# Nanobody mutations against a sigma factor region 4 domain

The nanobody covers a surface of helices and loops on an RNA polymerase sigma factor 70 region 4 type 2 domain-containing protein from Bdellovibrionales. That surface mixes hydrophobic side chains with charged ones. All structures and effects on binding here are computed predictions, not measurements.

Target sequence: MDDSIIRSCLLFFLVTLDDENRVYSCCESALSSARKAQHKKELPRLQPLVVEEATKVFYDSPRKTFGARRPLGLTSLPSEELRSDLKKLSQKVSKEQFVSFVWNEISRMPLSDIAEGLKVSEGTVEYRTQEVLKAWAQE

Starting nanobody: QVQLVESGGALVQPGGSLRLSCAASGFTVSSYLMRWYRQAPGKEREWVAGMFRGGSYISYEDSVKGRFTISRDDARNTVYLQMNSLKPEDTAVYYCNVVTGGNYWGQGTQVTVSS

Here is the predicted structure of the unmutated complex.
């Protein structure tokens, strides 16, 4: 598994979930689902499937707590203050705008993979990202 | 009026170093997400690095991690890109970018890595 893909998925959940304890289990679930879909459909890239499956996990707002308490072993993470600010920002924009922004600017997933995974155009992803940045600049 | 002016691009040998500058006016660089992009001949513009407000998060494109460092000087309202261990594939026009109320780009500075 490409470490870059795993990192992107972890960053997505780190910023979008309310409970840090769920980050690893949600990421593991999304990656597992994406790999199964890639194999079954014989698709060449895992990245759009990770975007799709992780976004589904986030939208489901699962009540299931898996109890994963592994420390994030990643360096260069968004600060706790930034993460708190981004959660407040998420309340001022649409869910779709926030999701596109997080994949694009935090996780740094390639634009084409985000667009394919979310089933929208690249232009839509860029528009949504720009709207979030504008909302954030006005705070 | 928002303006971004890049400078510091040059011709350099592989393995060399350059520091690019992005002088900003019309806004305060520490208050926004500042980004560096590059565009090689015949290729799409690609993201290189970003620095979130107050330096709260810094990220790099995979191929430049460990070689490039984004930083800023708040007194000069300037963002930098320190580029070390330069490779021929780093050859591109480098742009800085900000979104405030609009999406603003500088004119770019040419970096050429060739023996």
């Amino acid at each position: 598994m490409d470490d870059s893909i795993i990192r992107s998925c972890l960053l997505f959940f780190l910023v979008t979930l309310d409970d840090e304890n769920r980050v690893y289990s949600c990421c593991e679930s999304a990656l597992s689902s994406a790999r199964k879909a890639q194999h079954k459909k014989e698709l060449p890239r895992l990245q759009p499937l990770v975007v799709e499956e992780a976004t589904k996990v986030f939208y489901d707002s699962p009540r299931k707590t898996f109890g994963a308490r592994r420390p994030l072993g990643l360096t260069s993470l968004p600060s706790e203050e930034l993460r708190s600010d981004l959660k407040k920002l998420s309340q001022k924009v649409s869910k779709e705008q926030f999701v596109s922004f997080v994949w694009n600017e935090i996780s740094r997933m390639p634009l084409s993979d985000i667009a394919e995974g979310l089933k929208v155009s690249e232009g839509t992803v860029e528009y949504r990202t720009q709207e979030v940045l504008k909302a954030w600049a006005q705070e | 009026q928002v303006q971004l002016v890049e400078s510091g691009g040059a011709l350099v040998q592989p393995g060399g170093s350059l520091r690019l500058s992005c002088a900003a006016s019309g806004f305060t660089v520490s208050s926004y997400l500042m980004r560096w992009y590059r565009q090689a001949p015949g290729k799409e513009r690609e993201w290189v690095a970003g620095m979130f407000r107050g330096g709260s998060y810094i990220s790099y494109e995979d191929s430049v991690k460990g070689r490039f460092t984004i930083s800023r000087d708040d007194a000069r309202n300037t963002v930098y890109l320190q580029m070390n261990s330069l490779k021929p594939e780093d050859t591109a026009v480098y742009y800085c970018n900000v979104v405030t109320g609009g999406n603003y780009w500088g004119q770019g500075t040419q970096v050429t890595v060739s023996s």

Numbering is sequential along each chain and follows no antibody scheme. Mutations are always in the nanobody, and the starting design is the first running best.

## Mutant 1

Y32 in CDR1 rests against target A137, and G101 in CDR3 grazes target K134. What do Y32→N and G101→K do?

Result: The mutant ranks higher and becomes the running best. Both new residues only brush the same partners, and nanobody Y57 loses its hydrogen bond to the backbone of target I106. These contacts do not explain the gain.

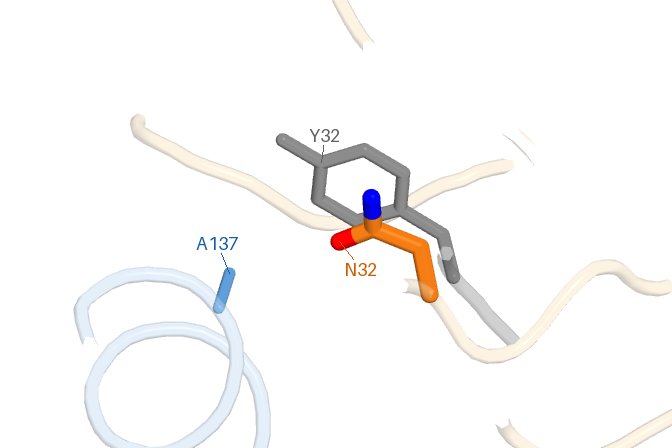
Y32→N beside target A137, with the old side chain gray, the new one orange and the target blue. Throughout, dashed lines are the polar contacts of just the one model drawn; a bond that most other predictions lack is treated as absent in the text.

## Mutant 2

R53 in CDR2 lies against target W136, hydrogen-bonds to its backbone and pairs with target E139. In CDR3, V99 contacts target L133, while T100 and K101 skim target K134. How do R53→Y, V99→W, T100→D and K101→W fare?

Result: They rank far lower, with no reliable binding arrangement predicted. Three added aromatic side chains may crowd the target helix.

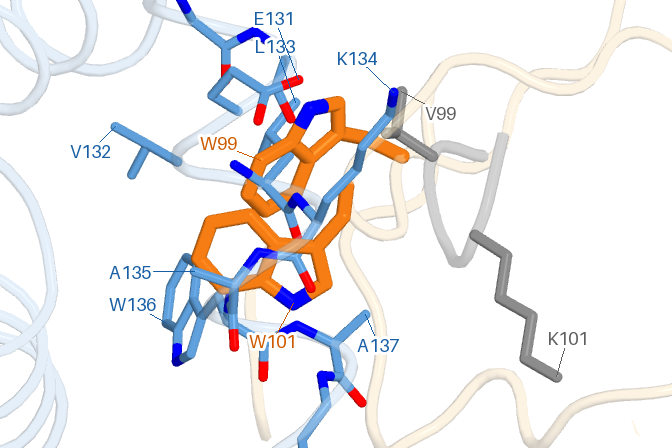
V99→W and K101→W with target L133, K134, W136 and A137.

## Mutant 3

Y57 in CDR2 covers target S76, L77, P78, L82 and I106. What happens when Y57→L joins R53→S and V99→N, which face target W136 and L133?

Result: The design ranks much lower and has no dependable pose. Smaller or more polar replacements probably leave hydrophobic surface poorly covered.

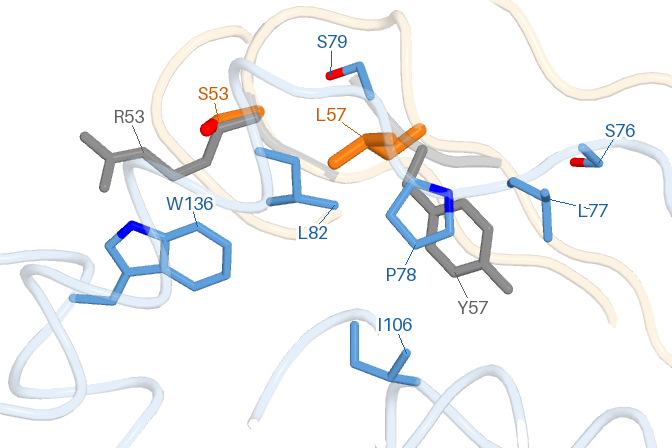
Y57→L and R53→S with target P78, L82, I106 and W136.

## Mutant 4

T100 and G102 in CDR3 lightly touch target K134, and T100 also grazes A137. What comes of T100→W and G102→L?

Result: The rank is about level, so the running best stays. W100 settles against target A137, while L102 remains marginal. This edge seems to have room for bulk without necessarily rewarding it.

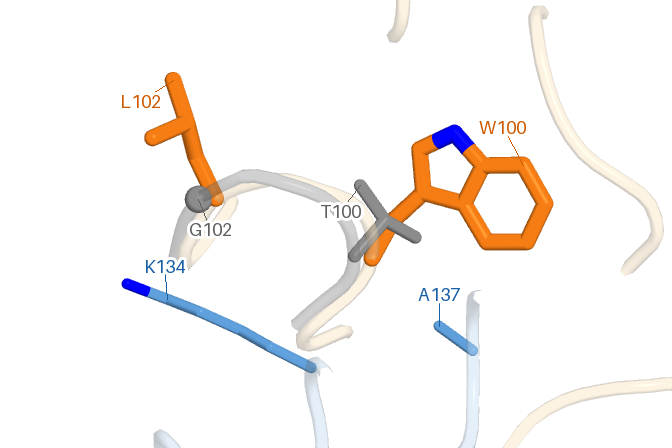
T100→W and G102→L near target K134 and A137.

## Mutant 5

In CDR1, N32 brushes target A137 and L33 contacts L133. In CDR2, R53 engages target W136 and I58 skims S76. How do N32→L, L33→N, R53→L and I58→L compare?

Result: They rank far lower, and the nanobody cannot be placed with confidence. Putting an amide against the target's leucine is one plausible cost.

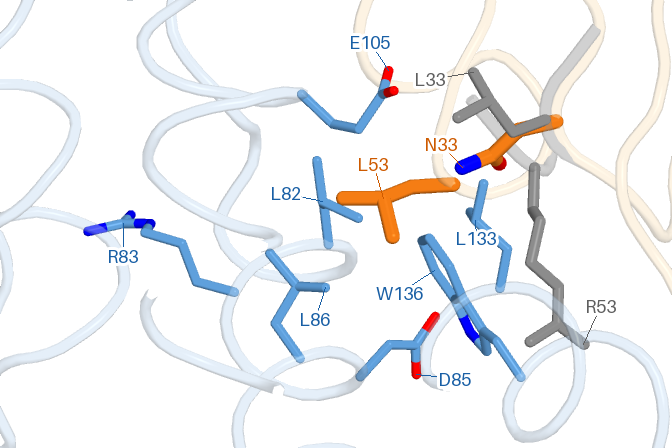
R53→L and L33→N with target L82, E105, L133 and W136.

## Mutant 6

T100 and K101 make only glancing contact near target K134. What follows from T100→V and K101→W?

Result: A much lower rank follows, with the pose uncertain. Since position 100 accepts tryptophan in mutant 4, bulk at 101 is the likelier problem.

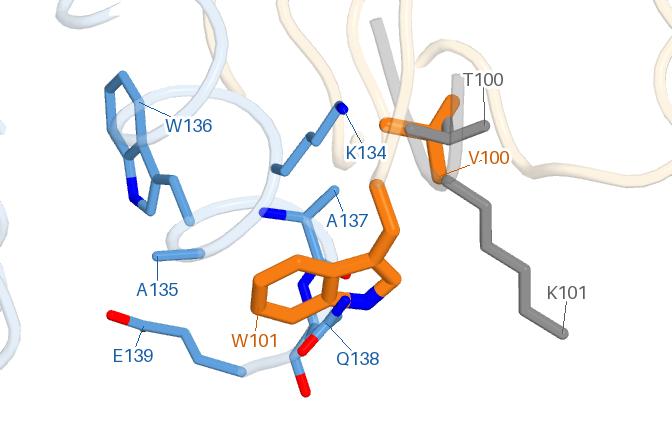
K101→W and T100→V beside target K134, A137 and E139.

## Mutant 7

L33 leans on target L133, and S56 in CDR2 grazes target P78, S79 and L82. What is the effect of L33→Q and S56→V?

Result: The pair ranks far lower and yields no trustworthy complex. Glutamine may suit the hydrophobic contact poorly, though valine could contribute too.

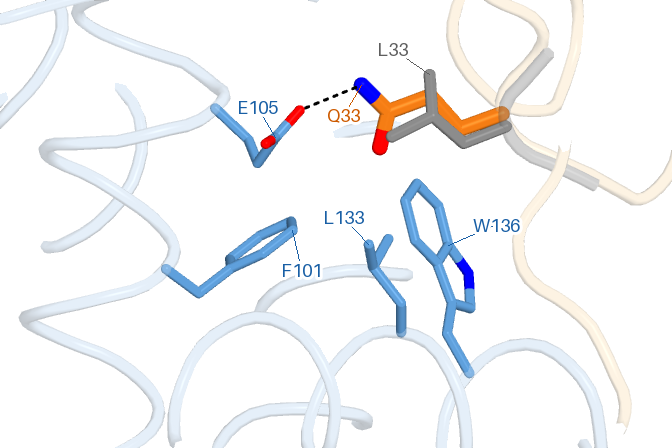
L33→Q among target F101, E105, L133 and W136.

## Mutant 8

Y57 spans the target's S76–P78 loop, L82 and I106, flanked by the lightly engaged S56 and I58. T100 skims target K134 and A137. Where do S56→T, Y57→F, I58→L and T100→L land?

Result: They rank higher, and all four enter the running best. F57 keeps the tyrosine's partners and adds target L11, suggesting that a ring without a hydroxyl suits this hydrophobic patch. L100 lies against target A137 and E139. T56 only brushes target S79, and L58 makes no lasting contact.

Elsewhere, nanobody S31 meets target Q138, N32 hydrogen-bonds to the Q138 backbone, and R53 forms a salt bridge with target D85. The credit cannot be assigned to one mutation.

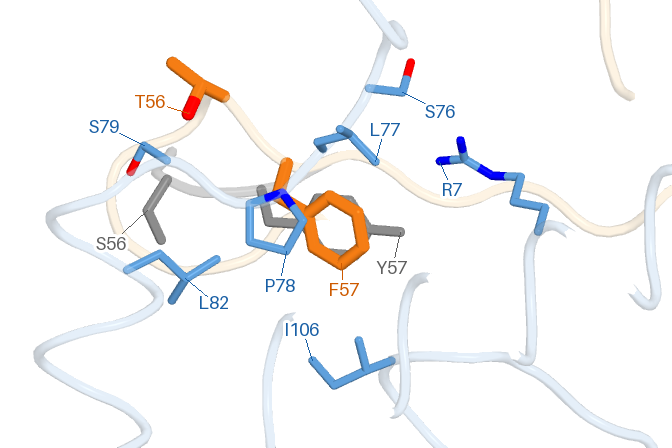
Y57→F and S56→T with target S76, P78, S79, L82 and I106.

## Mutant 9

N32 now bonds to the backbone of target Q138, and F57 covers the patch around target L82. What do N32→Y and F57→L bring?

Result: The mutant ranks far lower, without a convincing pose. Tyrosine may disrupt the hydrogen bond, and leucine may be too small to span the patch.

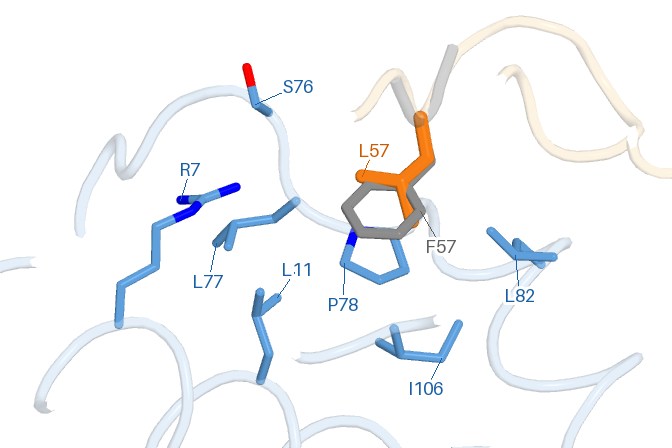
F57→L facing target L11, P78, L82 and I106.

## Mutant 10

T56 grazes target S79, F57 reaches target L11, and L100 and K101 contact target E139, with K101 making a backbone hydrogen bond. How do T56→N, F57→Y, L100→I and K101→N perform?

Result: They rank much lower, and placement is unreliable. Earlier designs accommodate Y57, so a disturbed contact with target E139 may matter alongside the restored hydroxyl.

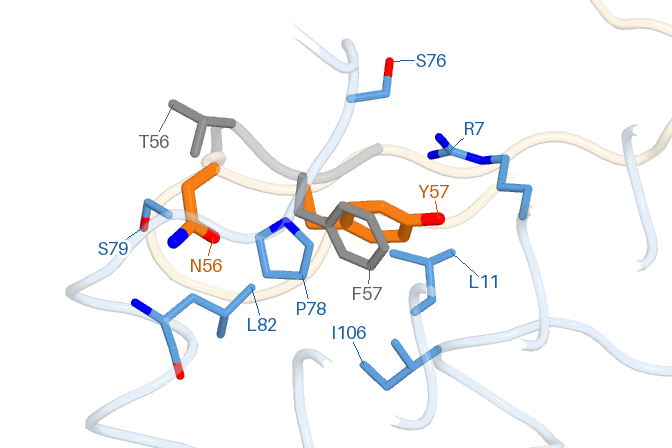
F57→Y and T56→N near target L11, P78, S79 and L82.

## Mutant 11

F52 in CDR2 nestles among target L82, E105, I106 and W136. R53 engages target D85 and W136, and N103 in CDR3 brushes target Q130. What about F52→Y, R53→Y and N103→L?

Result: This combination ranks far lower, with no settled pose. Burying a hydroxyl at 52 could be costly, but that mutation is not tested alone.

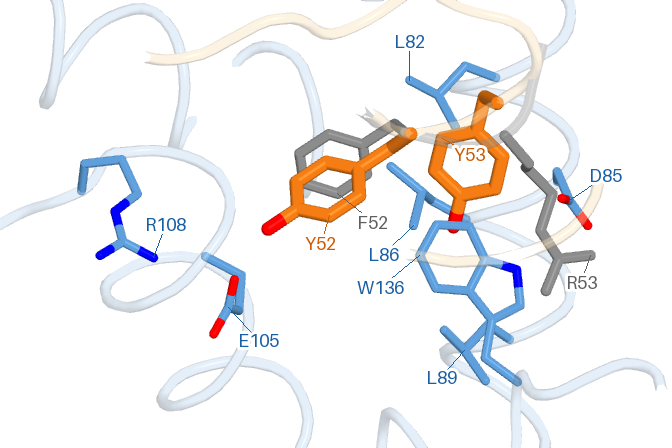
R53→Y and F52→Y with target L82, D85, E105 and W136.

## Mutant 12

N32 bonds to target Q138, F57 covers the L82 patch, V99 meets target Q130 and L133, and L100 contacts A137 and E139. How does the design respond to N32→Y, F57→Y, V99→N and L100→T?

Result: It ranks much lower and lacks a credible pose. Three mutations restore starting residues, which casts suspicion on the polar N99, although the reversions may also forfeit earlier gains.

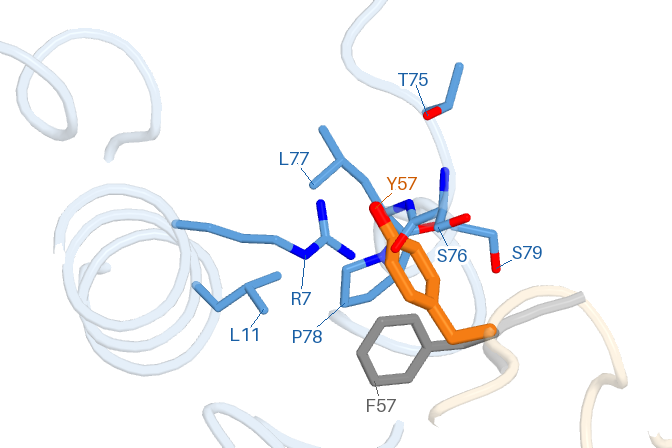
F57→Y beside target L11, S76, L77 and P78.

## Mutant 13

R53 pairs with target D85 and lies against W136, while N103 just reaches target Q130. What do R53→I and N103→L change?

Result: The rank is far lower and the predicted placement doubtful. Neither new side chain can hydrogen-bond, which may matter beside these polar partners.

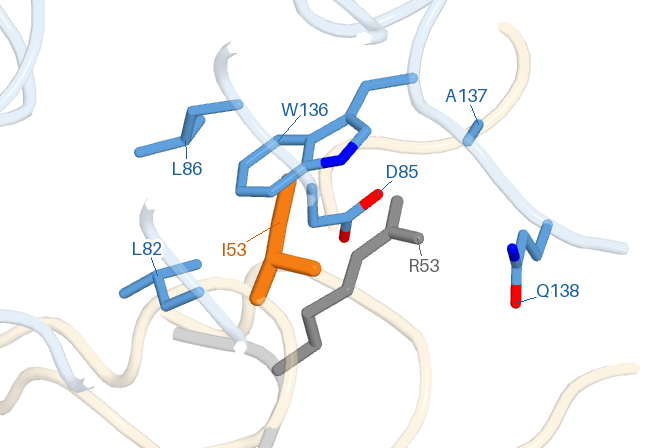
R53→I near target L82, D85 and W136.

## Mutant 14

R35 in CDR1 forms a salt bridge with target E105. R53 engages target D85 and W136, and N103 grazes target Q130. How do R35→K, R53→P and N103→T turn out?

Result: The mutant ranks higher and takes over as the running best. K35 preserves the salt bridge, despite lying near the like charge of target R108. T103 hydrogen-bonds to target Q130.

P53 stays against target W136 but gives up arginine's salt bridge and hydrogen bond, so those are dispensable in this combination. Proline may steady the CDR2 turn, though its contribution is not isolated.

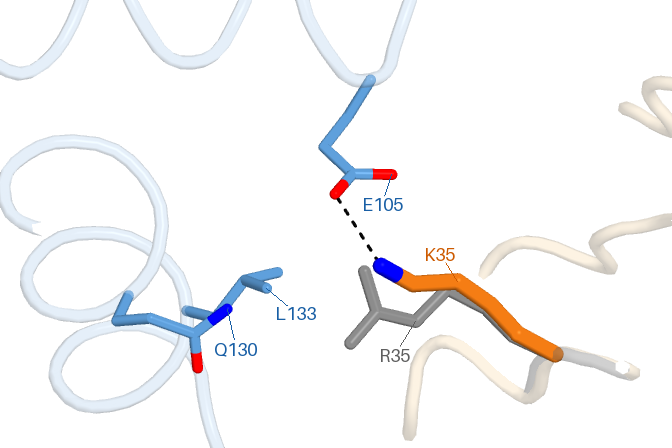
R35→K with target E105, Q130 and L133.

## Mutant 15

P53 contacts target W136, F57 the L82 patch, V99 target L133, and K101 target E139. What results from P53→S, F57→L, V99→N and K101→S?

Result: They rank far lower, leaving the complex poorly defined. Nonpolar contact is probably weakened at several sites at once.

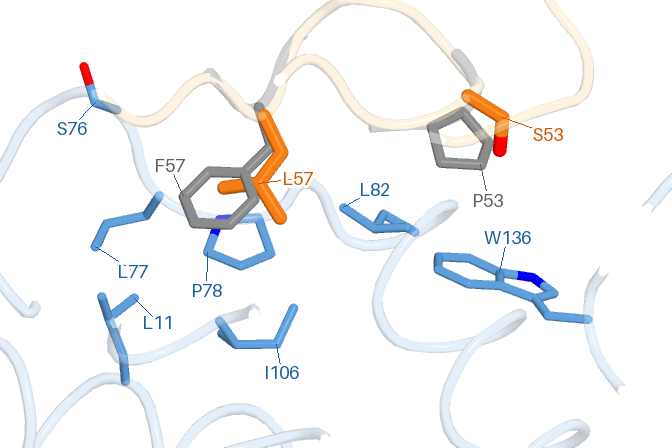
F57→L and P53→S with target L11, L82, I106 and W136.

## Mutant 16

L33 now only skims target E105 and L133. F57 covers the L82 patch, and V99 rests on target L133. Where do L33→I, F57→L and V99→K rank?

Result: They rank much lower, with no firm pose. Likely costs are the lost ring at 57 and a charge placed against the target's leucine.

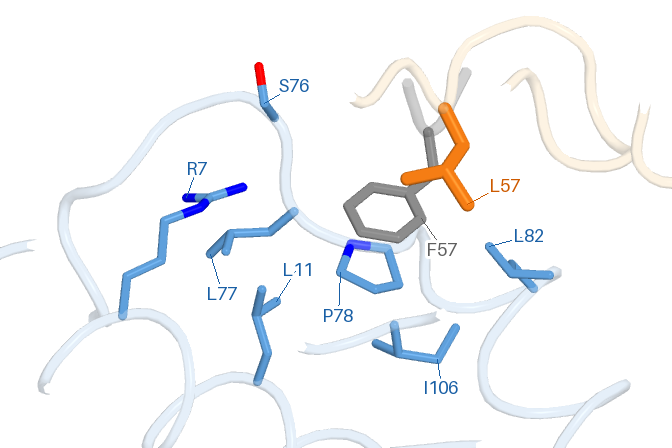
F57→L opposite target L11, P78, L82 and I106.

## Mutant 17

P53 sits against target W136, and K101 contacts target E139. What happens with P53→Q and K101→Y?

Result: The pair ranks far lower, and its pose is uncertain. As in mutants 2 and 6, an aromatic residue at 101 may fit badly, while losing proline could loosen CDR2.

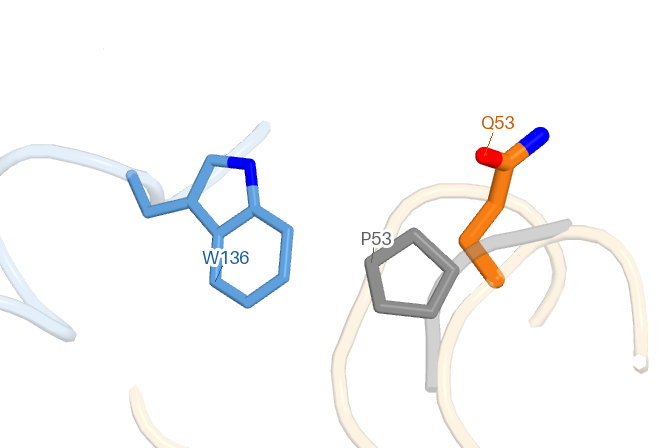
P53→Q next to target W136.

## Mutant 18

L33 grazes target E105 and L133, K35 pairs with E105, and F57 covers the L82 patch. How do L33→F, K35→S and F57→Y do?

Result: The design ranks much lower, with no reliable placement. Serine cannot form the salt bridge, a plausible cost, and the larger residue at 33 may add crowding.

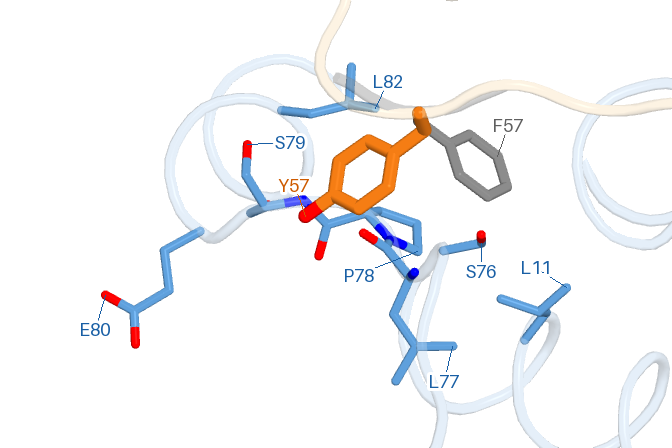
F57→Y with target L11, S76, P78 and L82.

## What this target wants from a binder

The overall best is mutant 14, which also carries the mutations of mutants 1 and 8. It ranks far higher than the start, and its interface is predicted with confidence.

Final nanobody: QVQLVESGGALVQPGGSLRLSCAASGFTVSSNLMKWYRQAPGKEREWVAGMFPGGTFLSYEDSVKGRFTISRDDARNTVYLQMNSLKPEDTAVYYCNVVLKGTYWGQGTQVTVSS

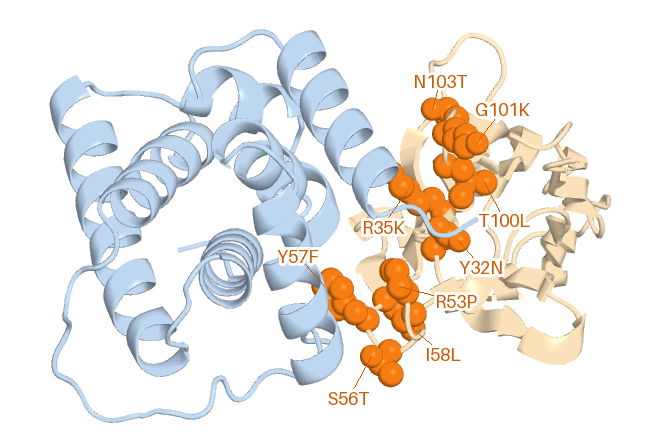
The whole final complex, with the target pale blue, the nanobody pale orange and side chains that differ from the start as orange spheres.

The predictions favor a hydrophobic center. Nanobody F52 and F57 supply aromatic rings around target L82 and I106, with F57 extending to L11 and the S76–P78 loop. Compact, nonpolar P53 and V99 meet target W136 and L133, and framework W47 lies against target R108.

Around that center, they favor a positive residue at nanobody position 35 for target E105, and a small hydrogen-bonding one at 103 for target Q130. Small, polar S31 and N32 engage target Q138, while the long side chains of L100 and K101 lie against target E139.

The predictions argue against leucine at 57, polar or bulky residues at 99, aromatics at 101, replacing L33 and removing the charge at 35. At 53, proline is the only tested replacement for arginine found in a higher-ranking design. Every mutant combines several mutations, so each of these preferences remains an inference.